Designing a minibinder against a bacterial DUF985 protein

The target is a bacterial protein containing a DUF985 domain, and the sequence used here may cover just that domain.

Target sequence: MEDECDAVERNRRERSGSACEHGGVTAEEIIELLRLEPHPEGGHYTETWRGPAGEGGRATATLIYFMLREGERSHWHRVDAAETWCWHAGAPLRLRIDDWEVSLGADLLAGERPHAVVPADSWQAAETTGEWTLVSCVVAPGFDFDGFELAPPGWEYGQPNPGSG

The binder is a 67-residue minibinder with three helices.

Starting binder: NKKEKLIERIKELIERAKELGVIGEEFNKWEERFLEYLESGSPFDDYAFAYFKSFFESAIEEKLKKQ

Here is the predicted structure of the unmutated complex.
Amino acid sequence: MEDECDAVERNRRERSGSACEHGGVTAEEIIELLRLEPHPEGGHYTETWRGPAGEGGRATATLIYFMLREGERSHWHRVDAAETWCWHAGAPLRLRIDDWEVSLGADLLAGERPHAVVPADSWQAAETTGEWTLVSCVVAPGFDFDGFELAPPGWEYGQPNPGSG
Amino acid sequence: NKKEKLIERIKELIERAKELGVIGEEFNKWEERFLEYLESGSPFDDYAFAYFKSFFESAIEEKLKKQ
Repeated sequence: MEDECDAVERNRRERSGSACEHGGVTAEEIIELLRLEPHPEGGHYTETWRGPAGEGGRATATLIYFMLREGERSHWHRVDAAETWCWHAGAPLRLRIDDWEVSLGADLLAGERPHAVVPADSWQAAETTGEWTLVSCVVAPGFDFDGFELAPPGWEYGQPNPGSG
Repeated sequence: NKKEKLIERIKELIERAKELGVIGEEFNKWEERFLEYLESGSPFDDYAFAYFKSFFESAIEEKLKKQ
């Protein structure tokens, strides 16, 4: 309980090594424990829940675990529903939403926040600031591949929208 | 089944892209990702489908605009 200084220093430094900072848990162990599958863009994920279908057949919400490791990124993309990112463990995650950014993490005094909502149709991109980050992502109404768009490689927010034409 | 149908749809997009002459480092990387994803044994679900579909459709559309 009285580890405030240690917790702050731990978060600031990322604790010098991935295994030590998280009780010896590595990204590979988490992938195995949670049965995460490779993500097409890099990283790992799994859908843990899909709510009942509402009117029109679309799930009321979908929930995944998502992990990004150093060098892996979620490239600019958008979905036709709000997506909530909830930080769980690891390094802080850089989440960009259109022209702004939030640091997802536990260190409130450093300006990190444990979750953020990406509005429907906003462009979003993410990358870890350390060896790995584990989050959950909730999409409501549930994820639908017809409402998903991935930006071309190398595209950055502020350039002409992809697919306009 | 659903997985097989989704995989077939991506294969068709890749083949059409190749027939149209889509080429480049990024296309090759995404084709490699697709093949690796299939070999991983992972479920080919709506999330995986959305990413591959979006990329390959965009590549085709970009090529068609140049013609």

The site spans strands and loops of the target. It includes the stretch from E37 to G42, the nearby Y45, E47, R50, T62 and I64, and a largely nonpolar run of F143, F145, F148, L150 and P153. The binder meets it mainly with its second and third helices and the loop between them.

All structures and binding effects here are computed predictions, not experimental measurements. Each mutant is compared with the parent sequence, meaning the best design so far, and changes are always made in the binder.

We begin with E to S at position 26, in helix 2, where the glutamate rests against target P153. If we make this change, do we lose affinity?

Result: Yes, predicted affinity falls sharply, and the parent stays. The mutant has no reliable bound position. Serine may be too short to reach the proline, though so small a contact hardly explains so large a loss.

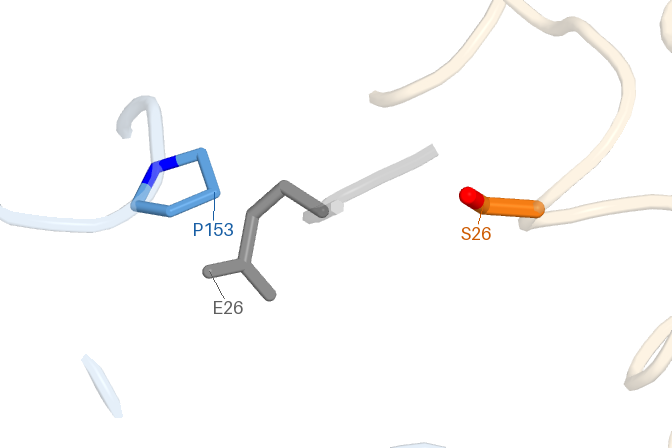
E to S at position 26, overlaid on the parent's pose near target P153, with the old side chain gray, the new one orange and target residues blue. The close-ups each come from a single predicted structure, whose polar contacts are dashed; the text goes by what most predictions agree on, which may be fewer bonds.

The next mutant combines A to E at position 48 with F to M at position 55, both in helix 3. The alanine grazes target P40 and Y45, and the phenylalanine lies against target P153. Is this pair likely to strengthen binding?

Result: No, it is predicted to weaken it greatly, and both changes are dropped. No convincing complex emerges. Glutamate may crowd a tight space, or methionine may cover the proline less well than a flat ring does.

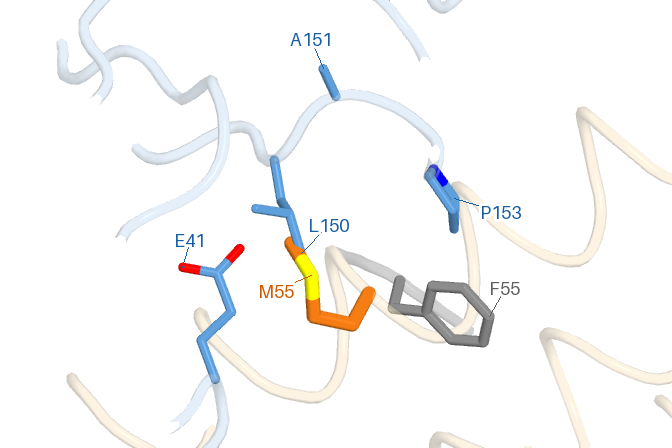
F to M at position 55, overlaid on the parent's pose, with target E41, L150, A151 and P153.

Now take P to A at position 43 and Y to L at position 47. The loop proline touches target E37. The tyrosine, in helix 3, contacts target Y45, E47, I64 and F143 and hydrogen-bonds to target E47 and T62. With this mutant, does the binder become less sticky toward the target?

Result: Yes, far less sticky in the prediction, so we keep the parent. The binder's placement becomes uncertain. Leucine lacks tyrosine's reach and hydroxyl, while alanine may loosen the loop, and either could be responsible.

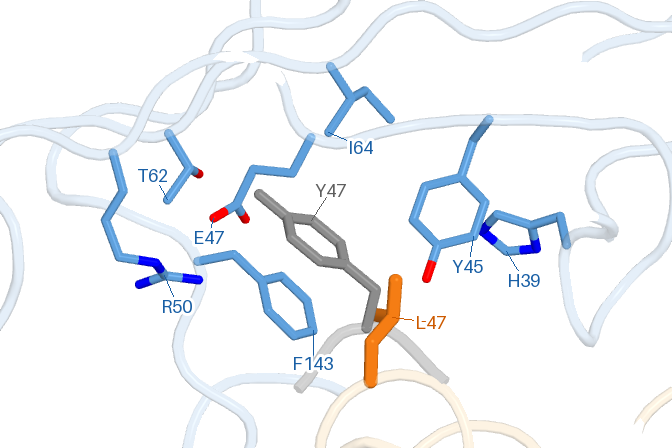
Y to L at position 47, with target residues including Y45, E47, T62, I64 and F143.

Binder A50, in helix 3, sits against target F143, F145 and F148. If we change A to F at position 50, do we lose affinity?

Result: Yes, computed affinity drops steeply, and the alanine stays. No dependable binding mode is found. An aromatic cluster can welcome another ring, but this one probably leaves room for little more than a methyl group.

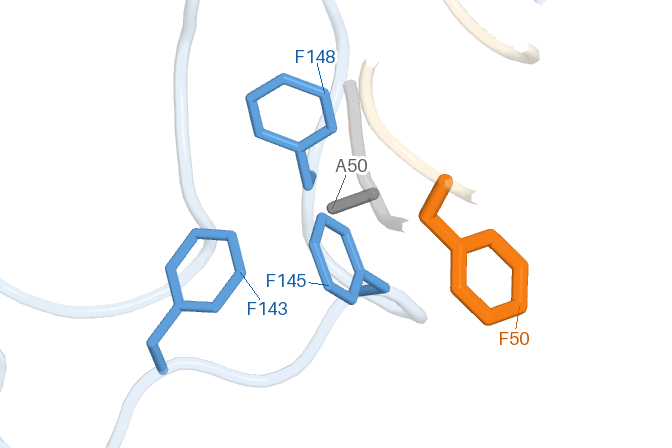
A to F at position 50, with target F143, F145 and F148.

Consider S to V at position 40 together with D to E at position 46. The serine, in helix 2, only brushes target P38, while the aspartate, in helix 3, lies against target F143 and F145. Are these changes likely to strengthen binding?

Result: No, the model has them weakening it severely, and neither is kept. It cannot place the binder with confidence. The longer acid may fit poorly beside the rings, or the branched valine may disturb the end of its helix.

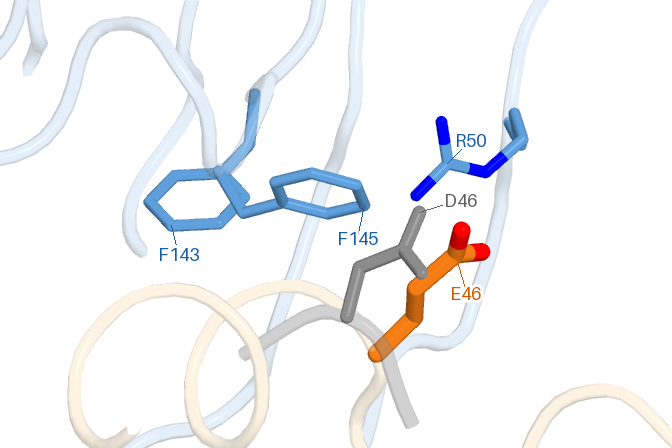
D to E at position 46, overlaid on the parent's pose, with target R50, F143 and F145.

Next come S to V at position 42 and Y to K at position 51. The loop serine touches and hydrogen-bonds to target E37. The tyrosine, in helix 3, nestles among target H39, P40, E41, F148 and L150. Does this mutant become less sticky toward the target?

Result: Yes, it is expected to be much less sticky, and the parent stands. No trustworthy pose remains. A flexible, charged lysine seems a poor substitute for a broad ring in this pocket, although the valine's effect cannot be separated out.

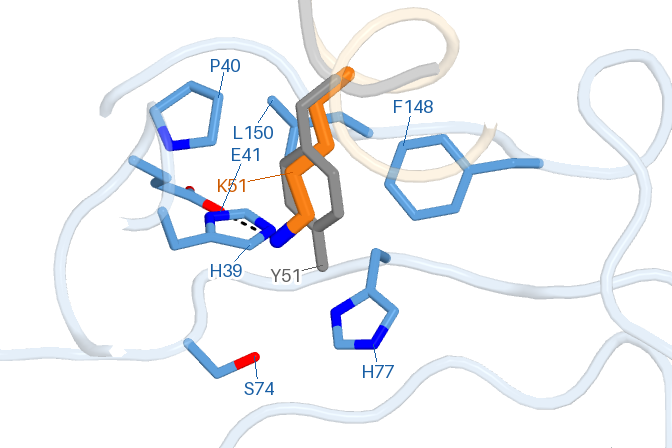
Y to K at position 51, with target residues including H39, P40, E41, F148 and L150.

Another mutant pairs Y to L at position 47 with Y to M at position 51. The first tyrosine reaches toward target Y45, E47 and I64, and the second lies between target P40 and F148. If we replace both, do we lose affinity?

Result: Yes, modelled affinity falls a long way, and both tyrosines stay. The binding arrangement is unresolved. Both replacements are hydrophobic, which suggests that greasiness alone cannot stand in for ring shape or a hydroxyl at one or both positions.

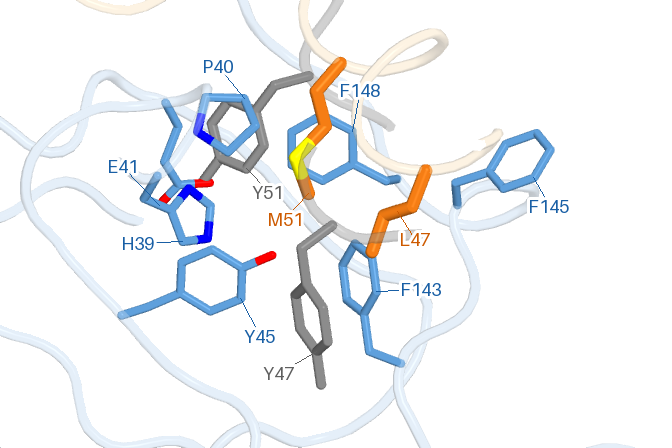
Y to M at position 51 and Y to L at position 47, with target residues including H39, P40, Y45, F143 and F148.

Now try D to E at position 45 and A to M at position 48. The loop aspartate touches and hydrogen-bonds to target Y45, and the alanine lightly meets target P40 and Y45. Is this combination likely to strengthen binding?

Result: No, binding is predicted to be far weaker, and the parent is retained. There is no credible bound structure. Extra length may misplace the hydrogen bond. Both mutants that enlarge position 48 also fare badly, hinting at limited room, though each carries a second change.

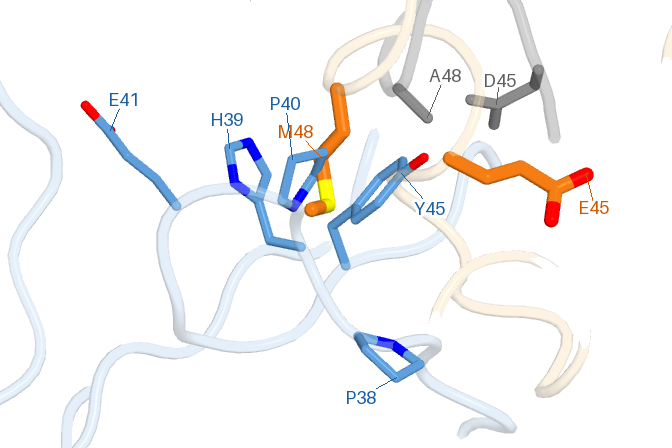
A to M at position 48 and D to E at position 45, overlaid on the parent's pose, with target P38, H39, P40, E41 and Y45.

Take R to E at position 9 with E to L at position 26. The arginine, in helix 1, skims target F145, and the glutamate rests on target P153. With these changes, does the binder become less sticky?

Result: Yes, far less sticky by the calculation, so both are set aside. The binder finds no well-defined seat. Leucine might seem a natural partner for proline, but it removes a charge while position 9 reverses one, which could upset the binder's own electrostatics.

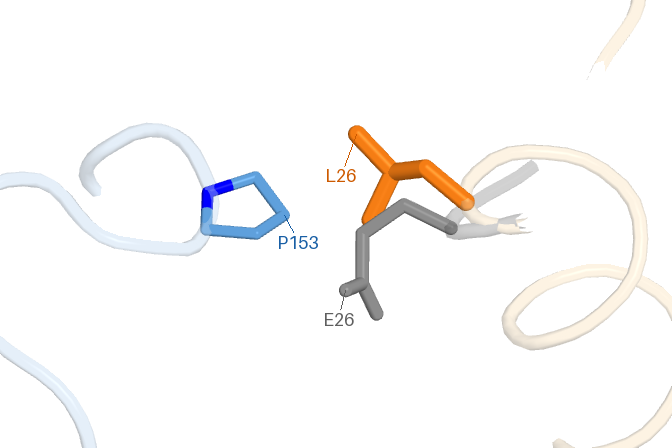
E to L at position 26, overlaid on the parent's pose, with target P153.

Binder Y37, in helix 2, lies along target P38, H39 and P40 and hydrogen-bonds to target Y45. If we change Y to F at position 37, do we lose affinity?

Result: No, we gain predicted affinity, and this mutant becomes the parent. The phenylalanine keeps the contact with target P40, while the hydrogen bond and the other packing go. The ring against the proline seems to be what counts, and the hydroxyl may not have repaid the cost of shedding water.

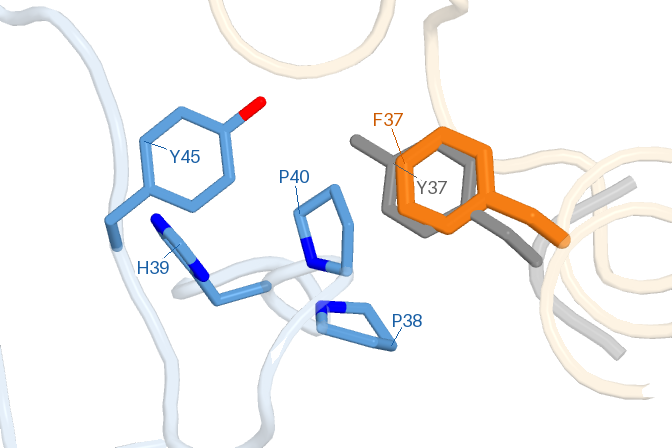
Y to F at position 37, with target P38, H39, P40 and Y45.

On this parent we make S to I at position 42 and A to M at position 59. The serine hydrogen-bonds to target E37, and the alanine, in helix 3, has no lasting target contact. Is the pair likely to strengthen binding?

Result: Yes, the prediction is for stronger binding, and both changes carry forward. Isoleucine gives up the hydrogen bond and leans on target P38, while methionine just reaches target P153. Binder Y47 also loses its hydrogen bond to target T62. Added nonpolar contact may outweigh these losses, but neither change can be credited alone. The gain also suggests that lysine at 51 was the greater problem in the earlier mutant with valine at 42.

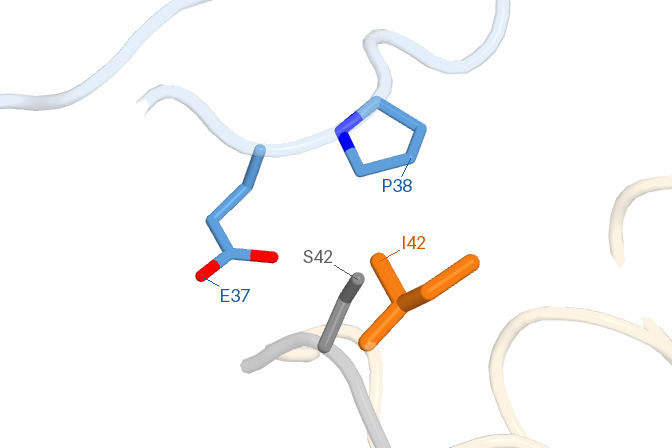
S to I at position 42, with target E37 and P38.

Next are K to R at position 2, in helix 1, and S to E at position 40, in helix 2. Neither old residue touches the target consistently in this parent. Does the binder become less sticky?

Result: No, it is predicted to become stickier, and this is the new parent. Arginine brushes target F145, and glutamate makes no persistent contact. Binder R33 gains a hydrogen bond to the backbone of target H39, while binder D46 loses its packing against target F143 and a salt bridge it had in the parent with target R50. The benefit may come from a small shift of the binder, since the direct contacts explain little.

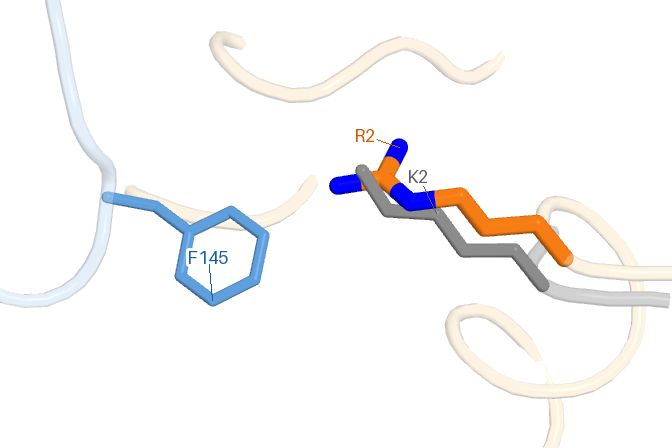
K to R at position 2, with target F145.

We now combine R to V at position 9 with E to L at position 26. As before, the arginine grazes target F145 and the glutamate meets target P153. Do we lose affinity?

Result: Yes, predicted affinity falls heavily, and the parent is unchanged. No reliable complex forms. Leucine at 26 has now fared badly with two different partners, though both also remove binder R9, so the cause remains unsettled.

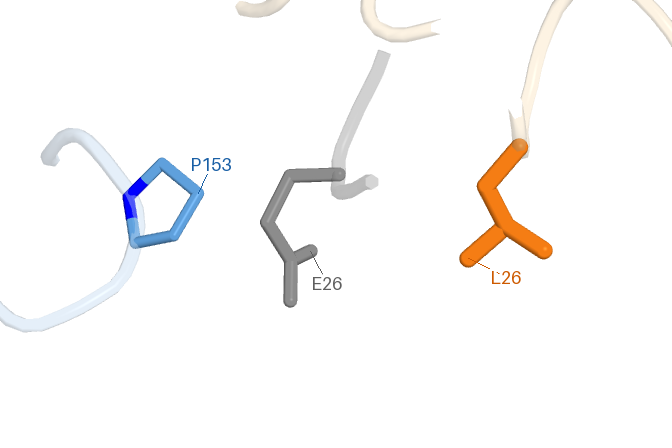
E to L at position 26, overlaid on the parent's pose, with target P153.

What about E to Y at position 26 alone, putting a ring where the glutamate touches target P153? Is that likely to strengthen binding?

Result: No, it is expected to weaken it drastically, and the glutamate stays. The binder's position is again uncertain. Small, aliphatic and aromatic replacements all remove the negative charge, so that charge may matter, although the proline contact does not show why.

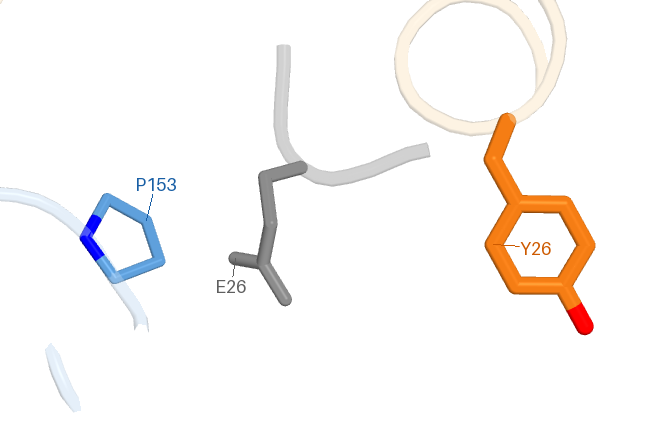
E to Y at position 26, overlaid on the parent's pose, with target P153.

Binder K65, near the end of helix 3, makes only glancing contact with target G163. With K to A at position 65, does the binder become less sticky?

Result: No, it is about equally sticky in the model, and we keep the parent. Alanine has no steady contact with the target, so this peripheral touch probably contributes little.

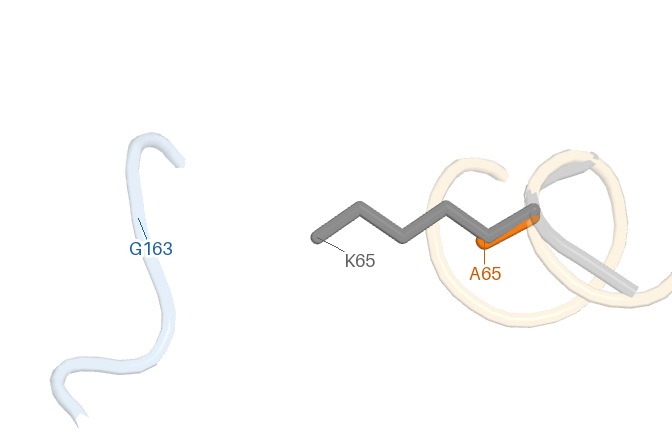
K to A at position 65, with target G163.

In the current parent, binder D46 rests against target F145. If we change D to Y at position 46, do we lose affinity?

Result: Yes, computed affinity falls, and the aspartate stays. Tyrosine still contacts target F145, but binder F37 loses its contact with target H39. The larger side chain may nudge the binder out of place. The earlier mutant with glutamate here also did poorly, consistent with a preference for a short residue.

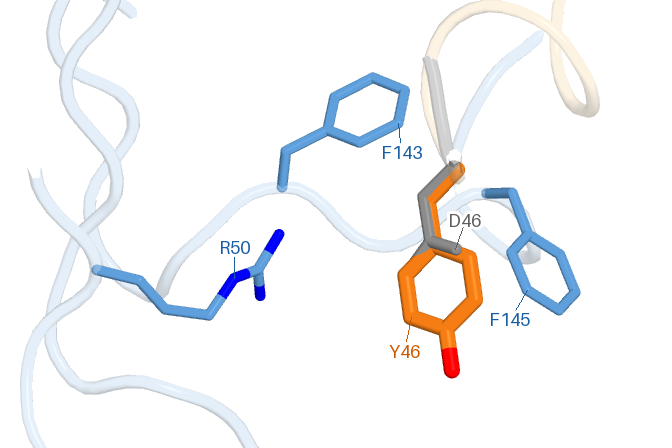
D to Y at position 46, with target R50, F143 and F145.

The best design overall carries K to R at position 2, Y to F at position 37, S to E at position 40, S to I at position 42 and A to M at position 59. It is predicted to bind far better than the starting design, with a confidently modelled interface.

Final binder: NRKEKLIERIKELIERAKELGVIGEEFNKWEERFLEFLEEGIPFDDYAFAYFKSFFESMIEEKLKKQ

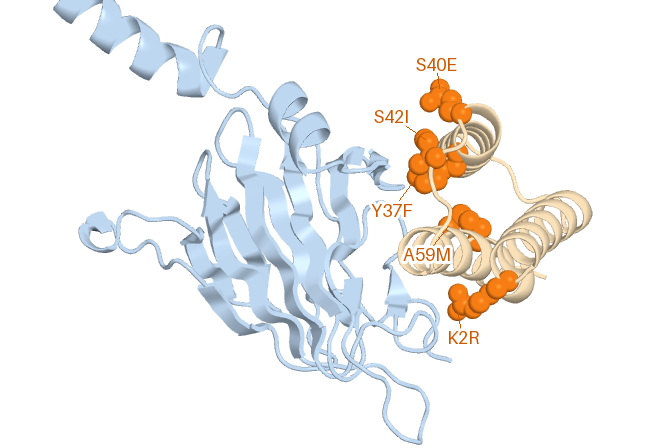
The final complex, with the target pale blue, the binder pale orange and the side chains that differ from the start shown as orange spheres.

The predictions favor an interface centered on helix 3. Binder Y47 packs by target Y45, I64 and F143 and hydrogen-bonds to target E47, binder Y51 fits between the target's H39 to E41 stretch and its F148 and L150, and a small A50 sits against the phenylalanine cluster. Binder F49, S54 and F55 add contacts with target F145, L150 and P153, respectively.

Around target P38 and P40, the predictions favor nonpolar side chains, with F37 and I42 of the binder joining its W30 and F52, while binder R33 hydrogen-bonds to the target backbone. They also favor keeping glutamate at binder position 26 and short aspartates at 45 and 46. They disfavor a bulky ring at 46 or 50 and, on the less certain evidence of paired changes, enlarging position 48 or removing the aromatic rings at 47, 51 and 55.